# Minibinder variants against a Streptomyces STAS domain-containing protein

The target is a STAS domain-containing protein from Streptomyces.

Target sequence: MSSASESLGAQYAKNGIWVVSAQGDLDLRSLPPLRHALEGAAHEHEVVVLDAGAVTFTDSSALNLLLTAHRLTTLRIAAAPDQLRELLEITGTDQVLHLYPTLDEALNPTG

Starting binder sequence: SRQFELLRAIAHLALINAAVNGKPVSLETLKVLIELVQRNQGPIEGLTEEKIEEMVKAVSEFELPEKPSEKDHPEAAEEVAEKFYKIVKQ

Predicted starting complex, target first:
Amino acid sequence: MSSASESLGAQYAKNGIWVVSAQGDLDLRSLPPLRHALEGAAHEHEVVVLDAGAVTFTDSSALNLLLTAHRLTTLRIAAAPDQLRELLEITGTDQVLHLYPTLDEALNPTG
Amino acid sequence: SRQFELLRAIAHLALINAAVNGKPVSLETLKVLIELVQRNQGPIEGLTEEKIEEMVKAVSEFELPEKPSEKDHPEAAEEVAEKFYKIVKQ
């Protein structure tokens, strides 16, 4: 079982865009640090990239966090693993959220 | 109970799906949600095709708010999970 402190990774600016990294299992127990960081970033920045490349699991509470951040800022979700992609597709939220295959693409969108 | 927690997770995702799509969760979608929750969080005992069909009806009969929110979600998911639990334990 993952600990709550493991969900939030690095935070930094790259190409003038704020990046918040997530990692490990994202569920009700682990989310508070990530929630605070992501919601805080969403209030301060017009665009926020969530780097999901190290995420191993997401549940409905994690999905609610993503939808909340989406309403607060332009959220770009990078490198979502298969489990997260499947959850988004099954719920239909992939039609709402902005997904990028890689962090580089989220930082340098061409289209 | 652990079984109830798993059913609540399924109910929550089914309600999100219904809210996003503006229509009740389909049987096919609920089966996929069940498989996802079981794969990641543990097995649910006592599920049969007939019971899953009843679970779809239970969600379909539930009147959804226009926008799910974290404050509204736990109460709605709890109510649907209680119906799921009764169905599974038949």
């Amino acid at each position: 079982m993952s600990s709550a402190s493991e969900s939030l990774g690095a935070q930094y600016a790259k190409n003038g865009i704020w990046v918040v990294s997530a990692q490990g299992d994202l569920d009700l127990r682990s989310l508070p640090p990530l929630r605070h960081a992501l919601e805080g970033a969403a209030h301060e920045h017009e665009v926020v990239v969530l780097d999901a490349g190290a995420v191993t699991f997401t549940d409905s509470s994690a999905l609610n966090l993503l939808l909340t951040a989406h309403r607060l800022t332009t959220l770009r979700i990078a490198a979502a693993p298969d489990q997260l992609r499947e959850l988004l597709e099954i719920t239909g939220t992939d039609q709402v959220l902005h997904l990028y295959p890689t962090l580089d693409e989220a930082l340098n969108p061409t289209g | 109970s652990r079984q109830f927690e798993l059913l609540r997770a399924i109910a929550h995702l089914a309600l999100i799906n219904a809210a996003v799509n503006g229509k009740p969760v389909s049987l096919e979608t609920l089966k996929v949600l069940i498989e996802l929750v079981q794969r990641n969080q543990g097995p649910i005992e006592g599920l049969t095709e007939e019971k899953i069909e009843e679970m779809v009806k239970a969600v379909s009969e539930f009147e959804l708010p226009e926008k799910p929110s974290e404050k509204d979600h736990p109460e709605a998911a709890e109510e649907v999970a209680e119906k799921f639990y009764k169905i599974v334990k038949q």

All structures and binding effects described here are computed, not measured.

## The two contact helices

The first mutant is Asn40Leu, in binder helix 2, where the asparagine rests against target Phe57. Looking at Asn40Leu, the predicted binding verdict is strongly unfavorable, and the starting binder remains the parent sequence. The mutant cannot be placed reliably on the target, so its contacts are unknown. Leucine might seem a natural partner for an aromatic ring, but this position may need a side chain with a polar group.

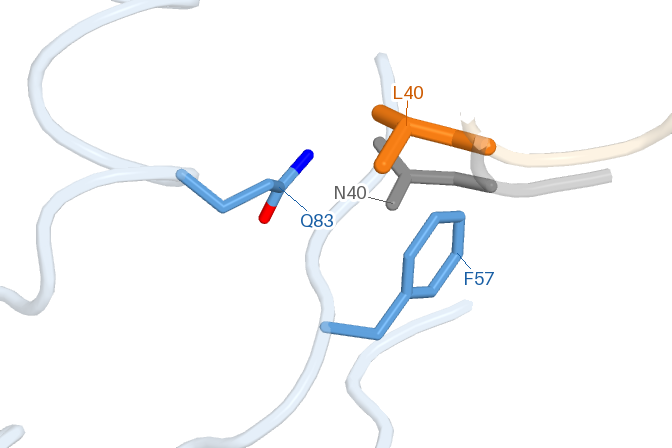
Asn40Leu is shown with the old side chain in gray, the new one in orange, and target Phe57 and Gln83 in blue. Here and below, any dashes link polar atoms that lie close in one sampled model; the text goes by what most predictions agree on, which may be fewer bonds.

Leu33Lys changes a helix 2 leucine that lies against target Ile90. All told, the Leu33Lys mutant is predicted to bind far more weakly, and it is set aside. No dependable binding arrangement emerges. The likely cost is that a fitted hydrophobic side chain gives way to a charged one, which would have to shed water to sit beside the isoleucine.

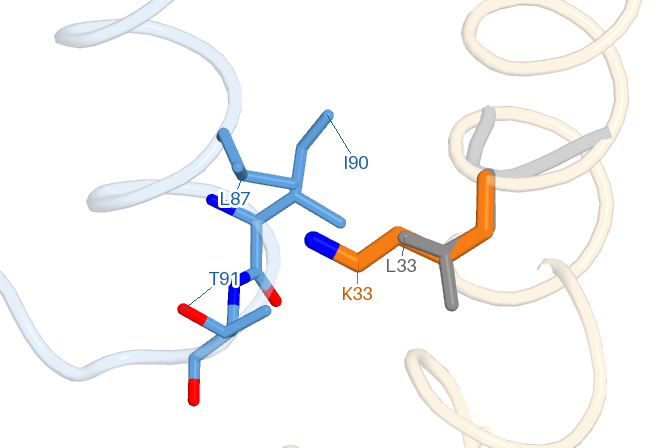
Leu33Lys is laid onto the parent's pose, with target Leu87, Ile90 and Thr91.

In helix 1, Ile16Tyr replaces the binder residue that touches target Leu63. The expected effect on affinity is severely detrimental, so Ile16 stays. The model does not settle on a complex. Tyrosine is longer than isoleucine and ends in a hydroxyl, and it may not fit a spot suited to a compact aliphatic group.

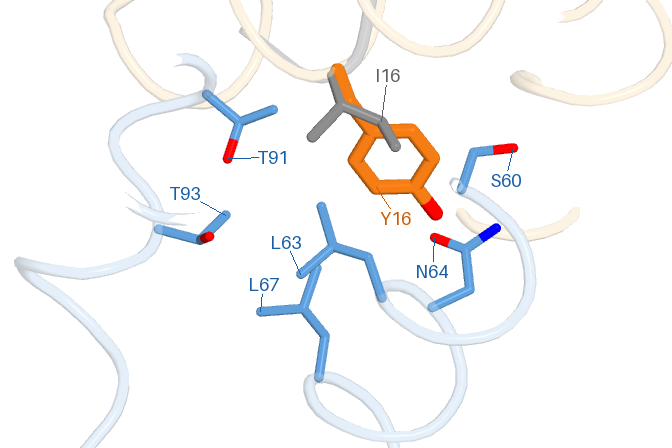
Ile16Tyr is overlaid on the parent's pose, among target Ser60, Leu63, Asn64, Leu67, Thr91 and Thr93.

Gln38Glu alters a helix 2 residue that has no lasting contact with the target. With the binder modified in this way, its computed affinity falls, and Gln38 is kept. The glutamate makes no regular contact either, so direct interactions do not explain the loss.

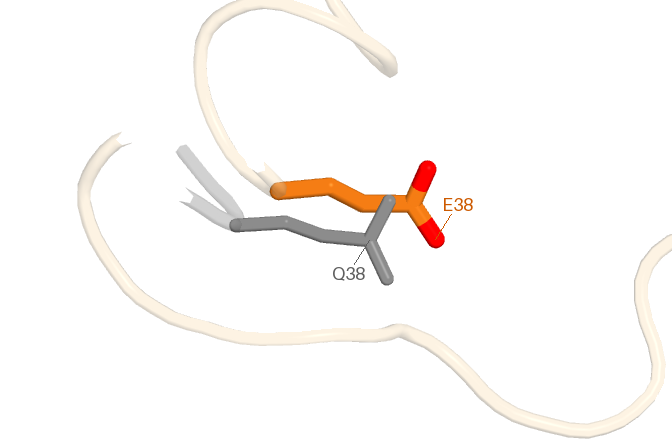
Gln38Glu is shown with no target residue near enough to draw.

Asn17Glu changes a helix 1 residue that hydrogen bonds to the backbone of target Ile90 and touches target Thr91. For Asn17Glu, the predicted verdict is strongly unfavorable, and the parent sequence stands. The mutant's placement is uncertain. An asparagine amide can donate a hydrogen bond to a backbone carbonyl, whereas a charged glutamate cannot, which plausibly accounts for the drop.

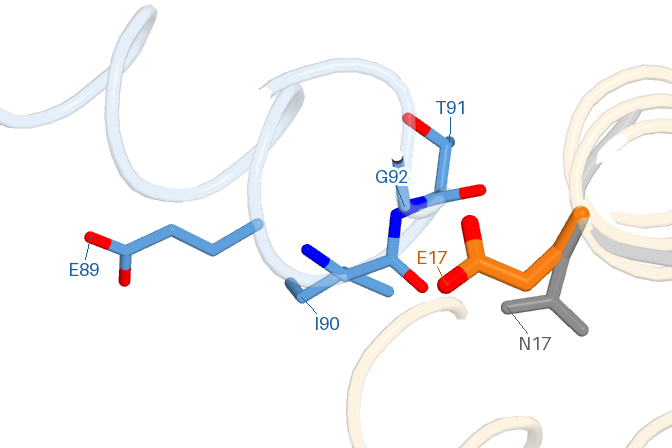
Asn17Glu is laid onto the parent's pose, with target Glu89, Ile90, Thr91 and Gly92.

Leu33Phe returns to the helix 2 leucine next to target Ile90. Overall, this mutant is predicted to bind more weakly, and Leu33 is retained. Again there is no trustworthy model of the complex. The loss is smaller than with lysine, suggesting that hydrophobic character matters here but that the size and shape of leucine matter too.

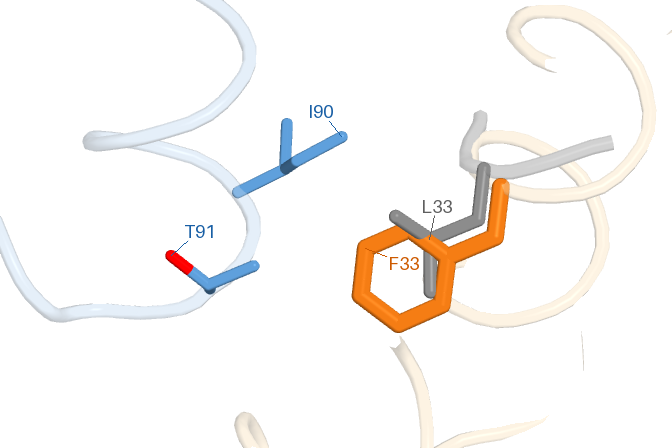
Leu33Phe is shown with target Ile90 and Thr91.

## Around target Glu86 and Leu87

Arg39Met replaces the helix 2 arginine that forms a salt bridge with target Glu86. The modelled effect on affinity is highly detrimental, and the mutation is dropped. The mutant has no well-defined position on the target. Methionine keeps much of arginine's length but none of its charge, so loss of the ion pair is the probable cause.

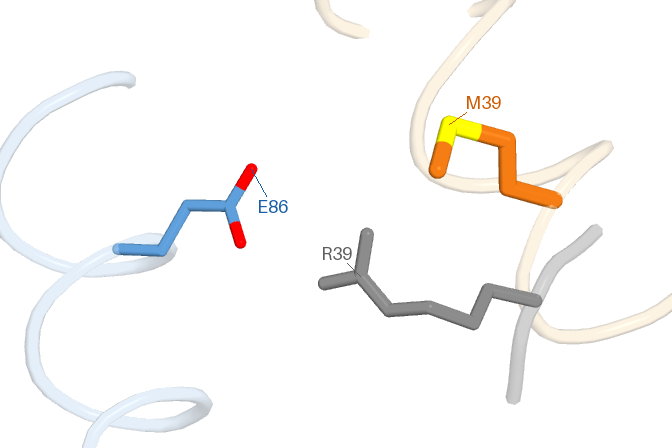
Arg39Met is shown with target Glu86.

Leu13Ile alters a helix 1 residue nestled against target Ser60 and Leu87. Through this mutation the binder's predicted affinity falls, so Leu13 stays. The new contacts cannot be assigned with confidence. Isoleucine branches closer to the backbone than leucine does, which may spoil the fit even though size and hydrophobicity hardly change.

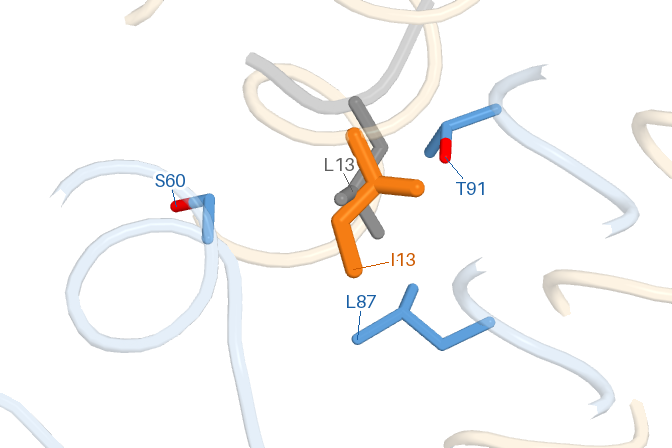
Leu13Ile is shown with target Ser60, Leu87 and Thr91.

Arg39Val puts a short, branched residue in place of the binder arginine paired with target Glu86. Looking at Arg39Val, the computed verdict is strongly unfavorable, and Arg39 remains. No reliable complex is obtained. Two quite different uncharged side chains both fare poorly, which supports the inference that the positive charge is what counts.

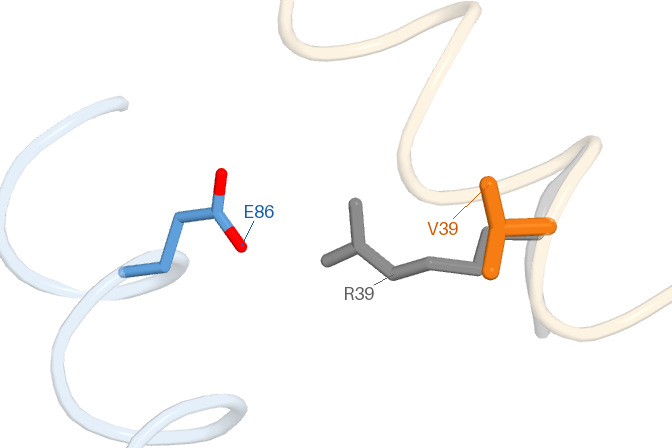
Arg39Val is overlaid on the parent's pose, beside target Glu86.

## The edges of the site and the binder loop

Val32Arg changes a helix 2 valine in contact with target Ile90. All told, the Val32Arg mutant is predicted to bind much more strongly, and it becomes the parent sequence. The arginine still touches target Ile90 and adds a salt bridge to target Glu89, while binder Leu36 gains contact with that same isoleucine. A long, positive side chain probably suits this spot because its stem can cover hydrophobic surface while its tip approaches the acid.

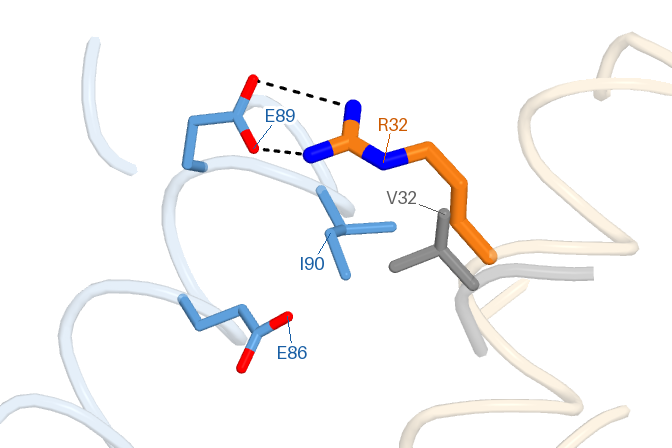
Val32Arg is shown with target Glu86, Glu89 and Ile90.

Pro68Leu lies in a binder loop, where the proline makes no consistent contact with the target. Essentially no effect on affinity is expected, and Pro68 is kept. The leucine does reach target Leu67. That contact may be too peripheral to matter, or it may be offset by a looser loop once the proline is gone.

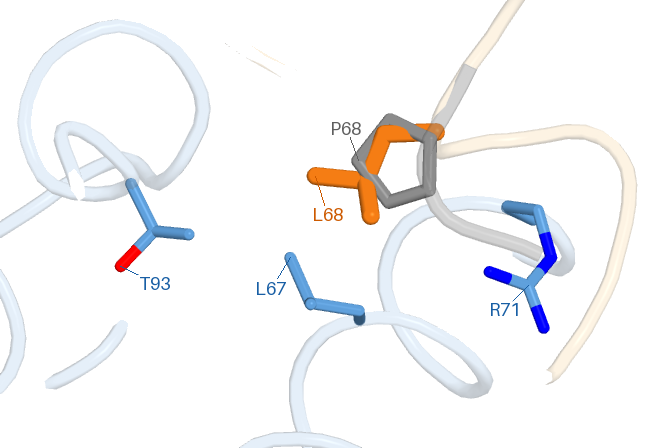
Pro68Leu is shown with target Leu67, Arg71 and Thr93.

Arg32Lys exchanges the helix 2 arginine that pairs with target Glu89 and leans on target Ile90. With this mutation, predicted affinity holds about steady, and the parent sequence keeps Arg32. Lysine preserves the isoleucine contact but shows no salt bridge. The advantage over valine may therefore come from length and nearby positive charge, with no need for one exact ion pair.

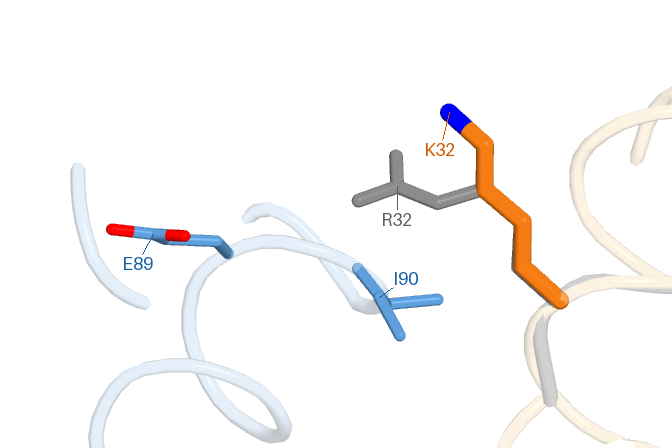
Arg32Lys is shown with target Glu89 and Ile90.

Ala9Glu replaces a helix 1 alanine that only grazes target Ser60. For Ala9Glu, the predicted binding verdict is favorable, and the mutation joins Val32Arg in the parent sequence. The glutamate lies against target Asp59 and Ser60 and hydrogen bonds to both the side chain and the backbone of that serine. These interactions appear to outweigh the cost of bringing its negative charge near the aspartate.

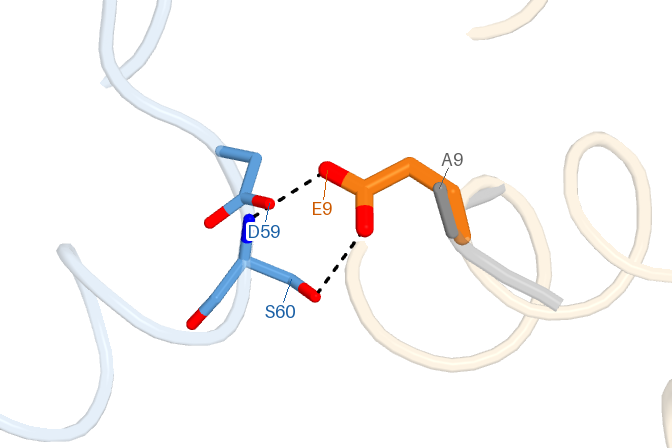
Ala9Glu is shown with target Asp59 and Ser60.

Lys67Leu changes a binder loop residue in marginal contact with target Arg71. On balance, the mutant is predicted to bind about as well as the parent sequence, and it is not carried forward. The leucine has no persistent target contact, although binder Asp72 gains a hydrogen bond to target Asn64. Neither that bond nor the removal of a positive charge near the arginine seems to count for much.

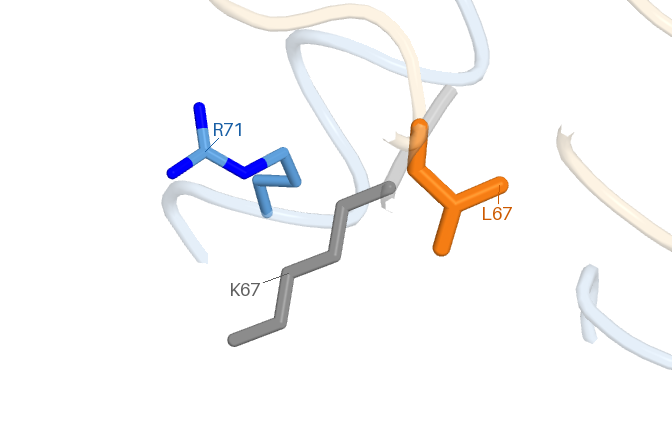
Lys67Leu is shown with target Arg71.

## The C-terminal part of helix 2

Leu36Phe alters a helix 2 residue that sits against target Glu86, Leu87 and Ile90. Little or no effect on affinity is expected, so Leu36 stays. The phenylalanine keeps these contacts and also reaches target Gln83, while binder Asn40 shifts from target Phe57 to that glutamine. There seems to be room for a ring, though its added contact may be balanced by the one its neighbor loses.

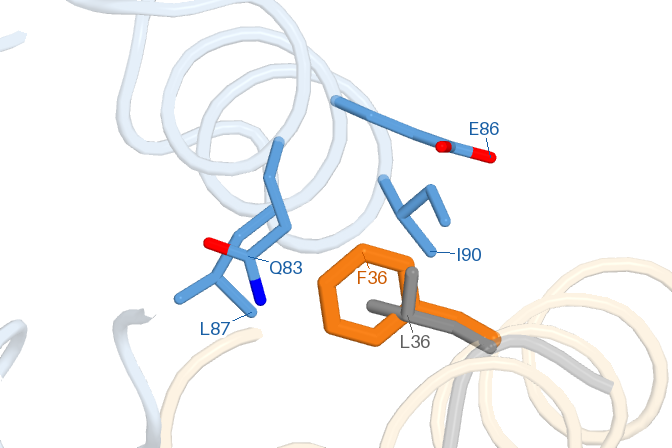
Leu36Phe is shown with target Gln83, Glu86, Leu87 and Ile90.

Gln41Met replaces a helix 2 glutamine that touches target Phe57. With the binder so modified, its computed affinity stays roughly level, and Gln41 is retained. Methionine meets the same ring, and elsewhere binder Asn17 loses a hydrogen bond to the backbone of target Thr91. The two side chains are similar in length and probably cover the ring about equally well.

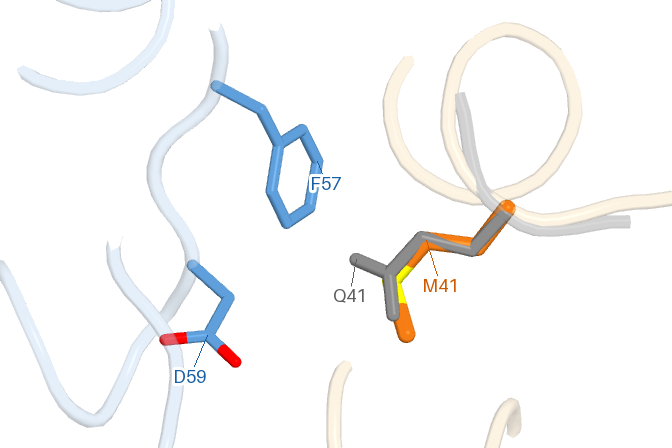
Gln41Met is shown with target Phe57 and Asp59.

Asn40Tyr revisits the helix 2 asparagine beside target Phe57. Looking at Asn40Tyr, the predicted verdict is neutral, and the parent sequence is unchanged. The tyrosine touches target Phe57 and Gln83, while binder Glu35 comes close to the like charge of target Glu86. Since tyrosine is tolerated and leucine is not, bulk alone is unlikely to be the limit here, and a polar group may be what matters.

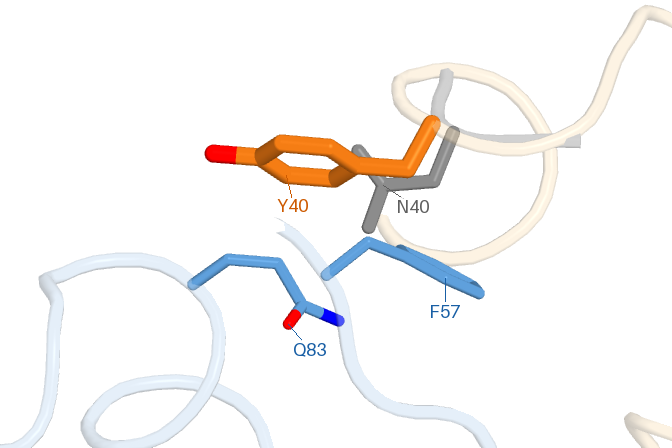
Asn40Tyr is shown with target Phe57 and Gln83.

## The interface as a whole

The best design overall is Ala9Glu + Val32Arg. It is predicted to bind far better than the starting binder, and its interface is modelled with confidence.

Final binder sequence: SRQFELLREIAHLALINAAVNGKPVSLETLKRLIELVQRNQGPIEGLTEEKIEEMVKAVSEFELPEKPSEKDHPEAAEEVAEKFYKIVKQ

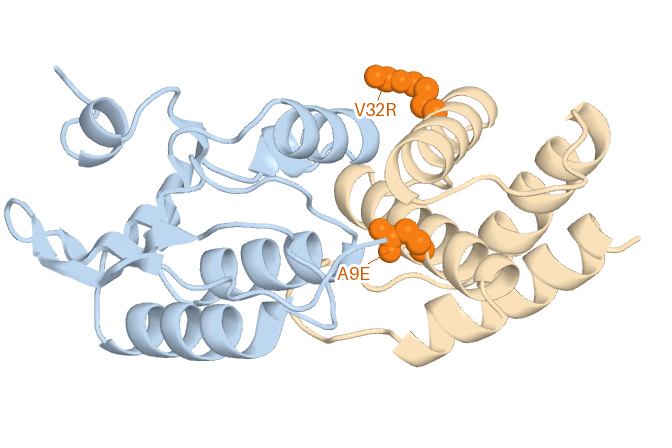
The whole final complex is shown with the target in pale blue, the binder in pale orange, and the side chains that differ from the start as orange spheres.

The predictions favor a center of aliphatic side chains. Binder Leu13 meets target Ser60, Leu87 and Thr91, binder Ile16 meets target Leu63, and binder Leu33 and Leu36 both cover target Ile90. Binder position 36 also accepts phenylalanine. Binder Val20 extends this surface to target Gly92, though no mutant tests it.

Around that center, the predictions favor polar groups matched to the target. Helix 2 does best with long, positive side chains: arginine at position 39 for target Glu86, and arginine or lysine at position 32 near target Glu89. In helix 1, Glu9 and the untested His12 hydrogen bond to target Ser60, and binder Asn17 bonds to the backbone of target Ile90 and Thr91. Beside target Phe57, binder position 40 takes asparagine or tyrosine, and position 41 takes glutamine or methionine. In the binder loop, Ser69 touches target Leu67 and hydrogen bonds to target Arg71, but leucine at binder position 67 or 68 brings no expected gain.

The predictions disfavor removing the charge at binder position 39, placing lysine at 33 or glutamate at 17 or 38, and using leucine at 40. They also argue against reshaping the binder's aliphatic center with tyrosine at 16, phenylalanine at 33 or even isoleucine at 13.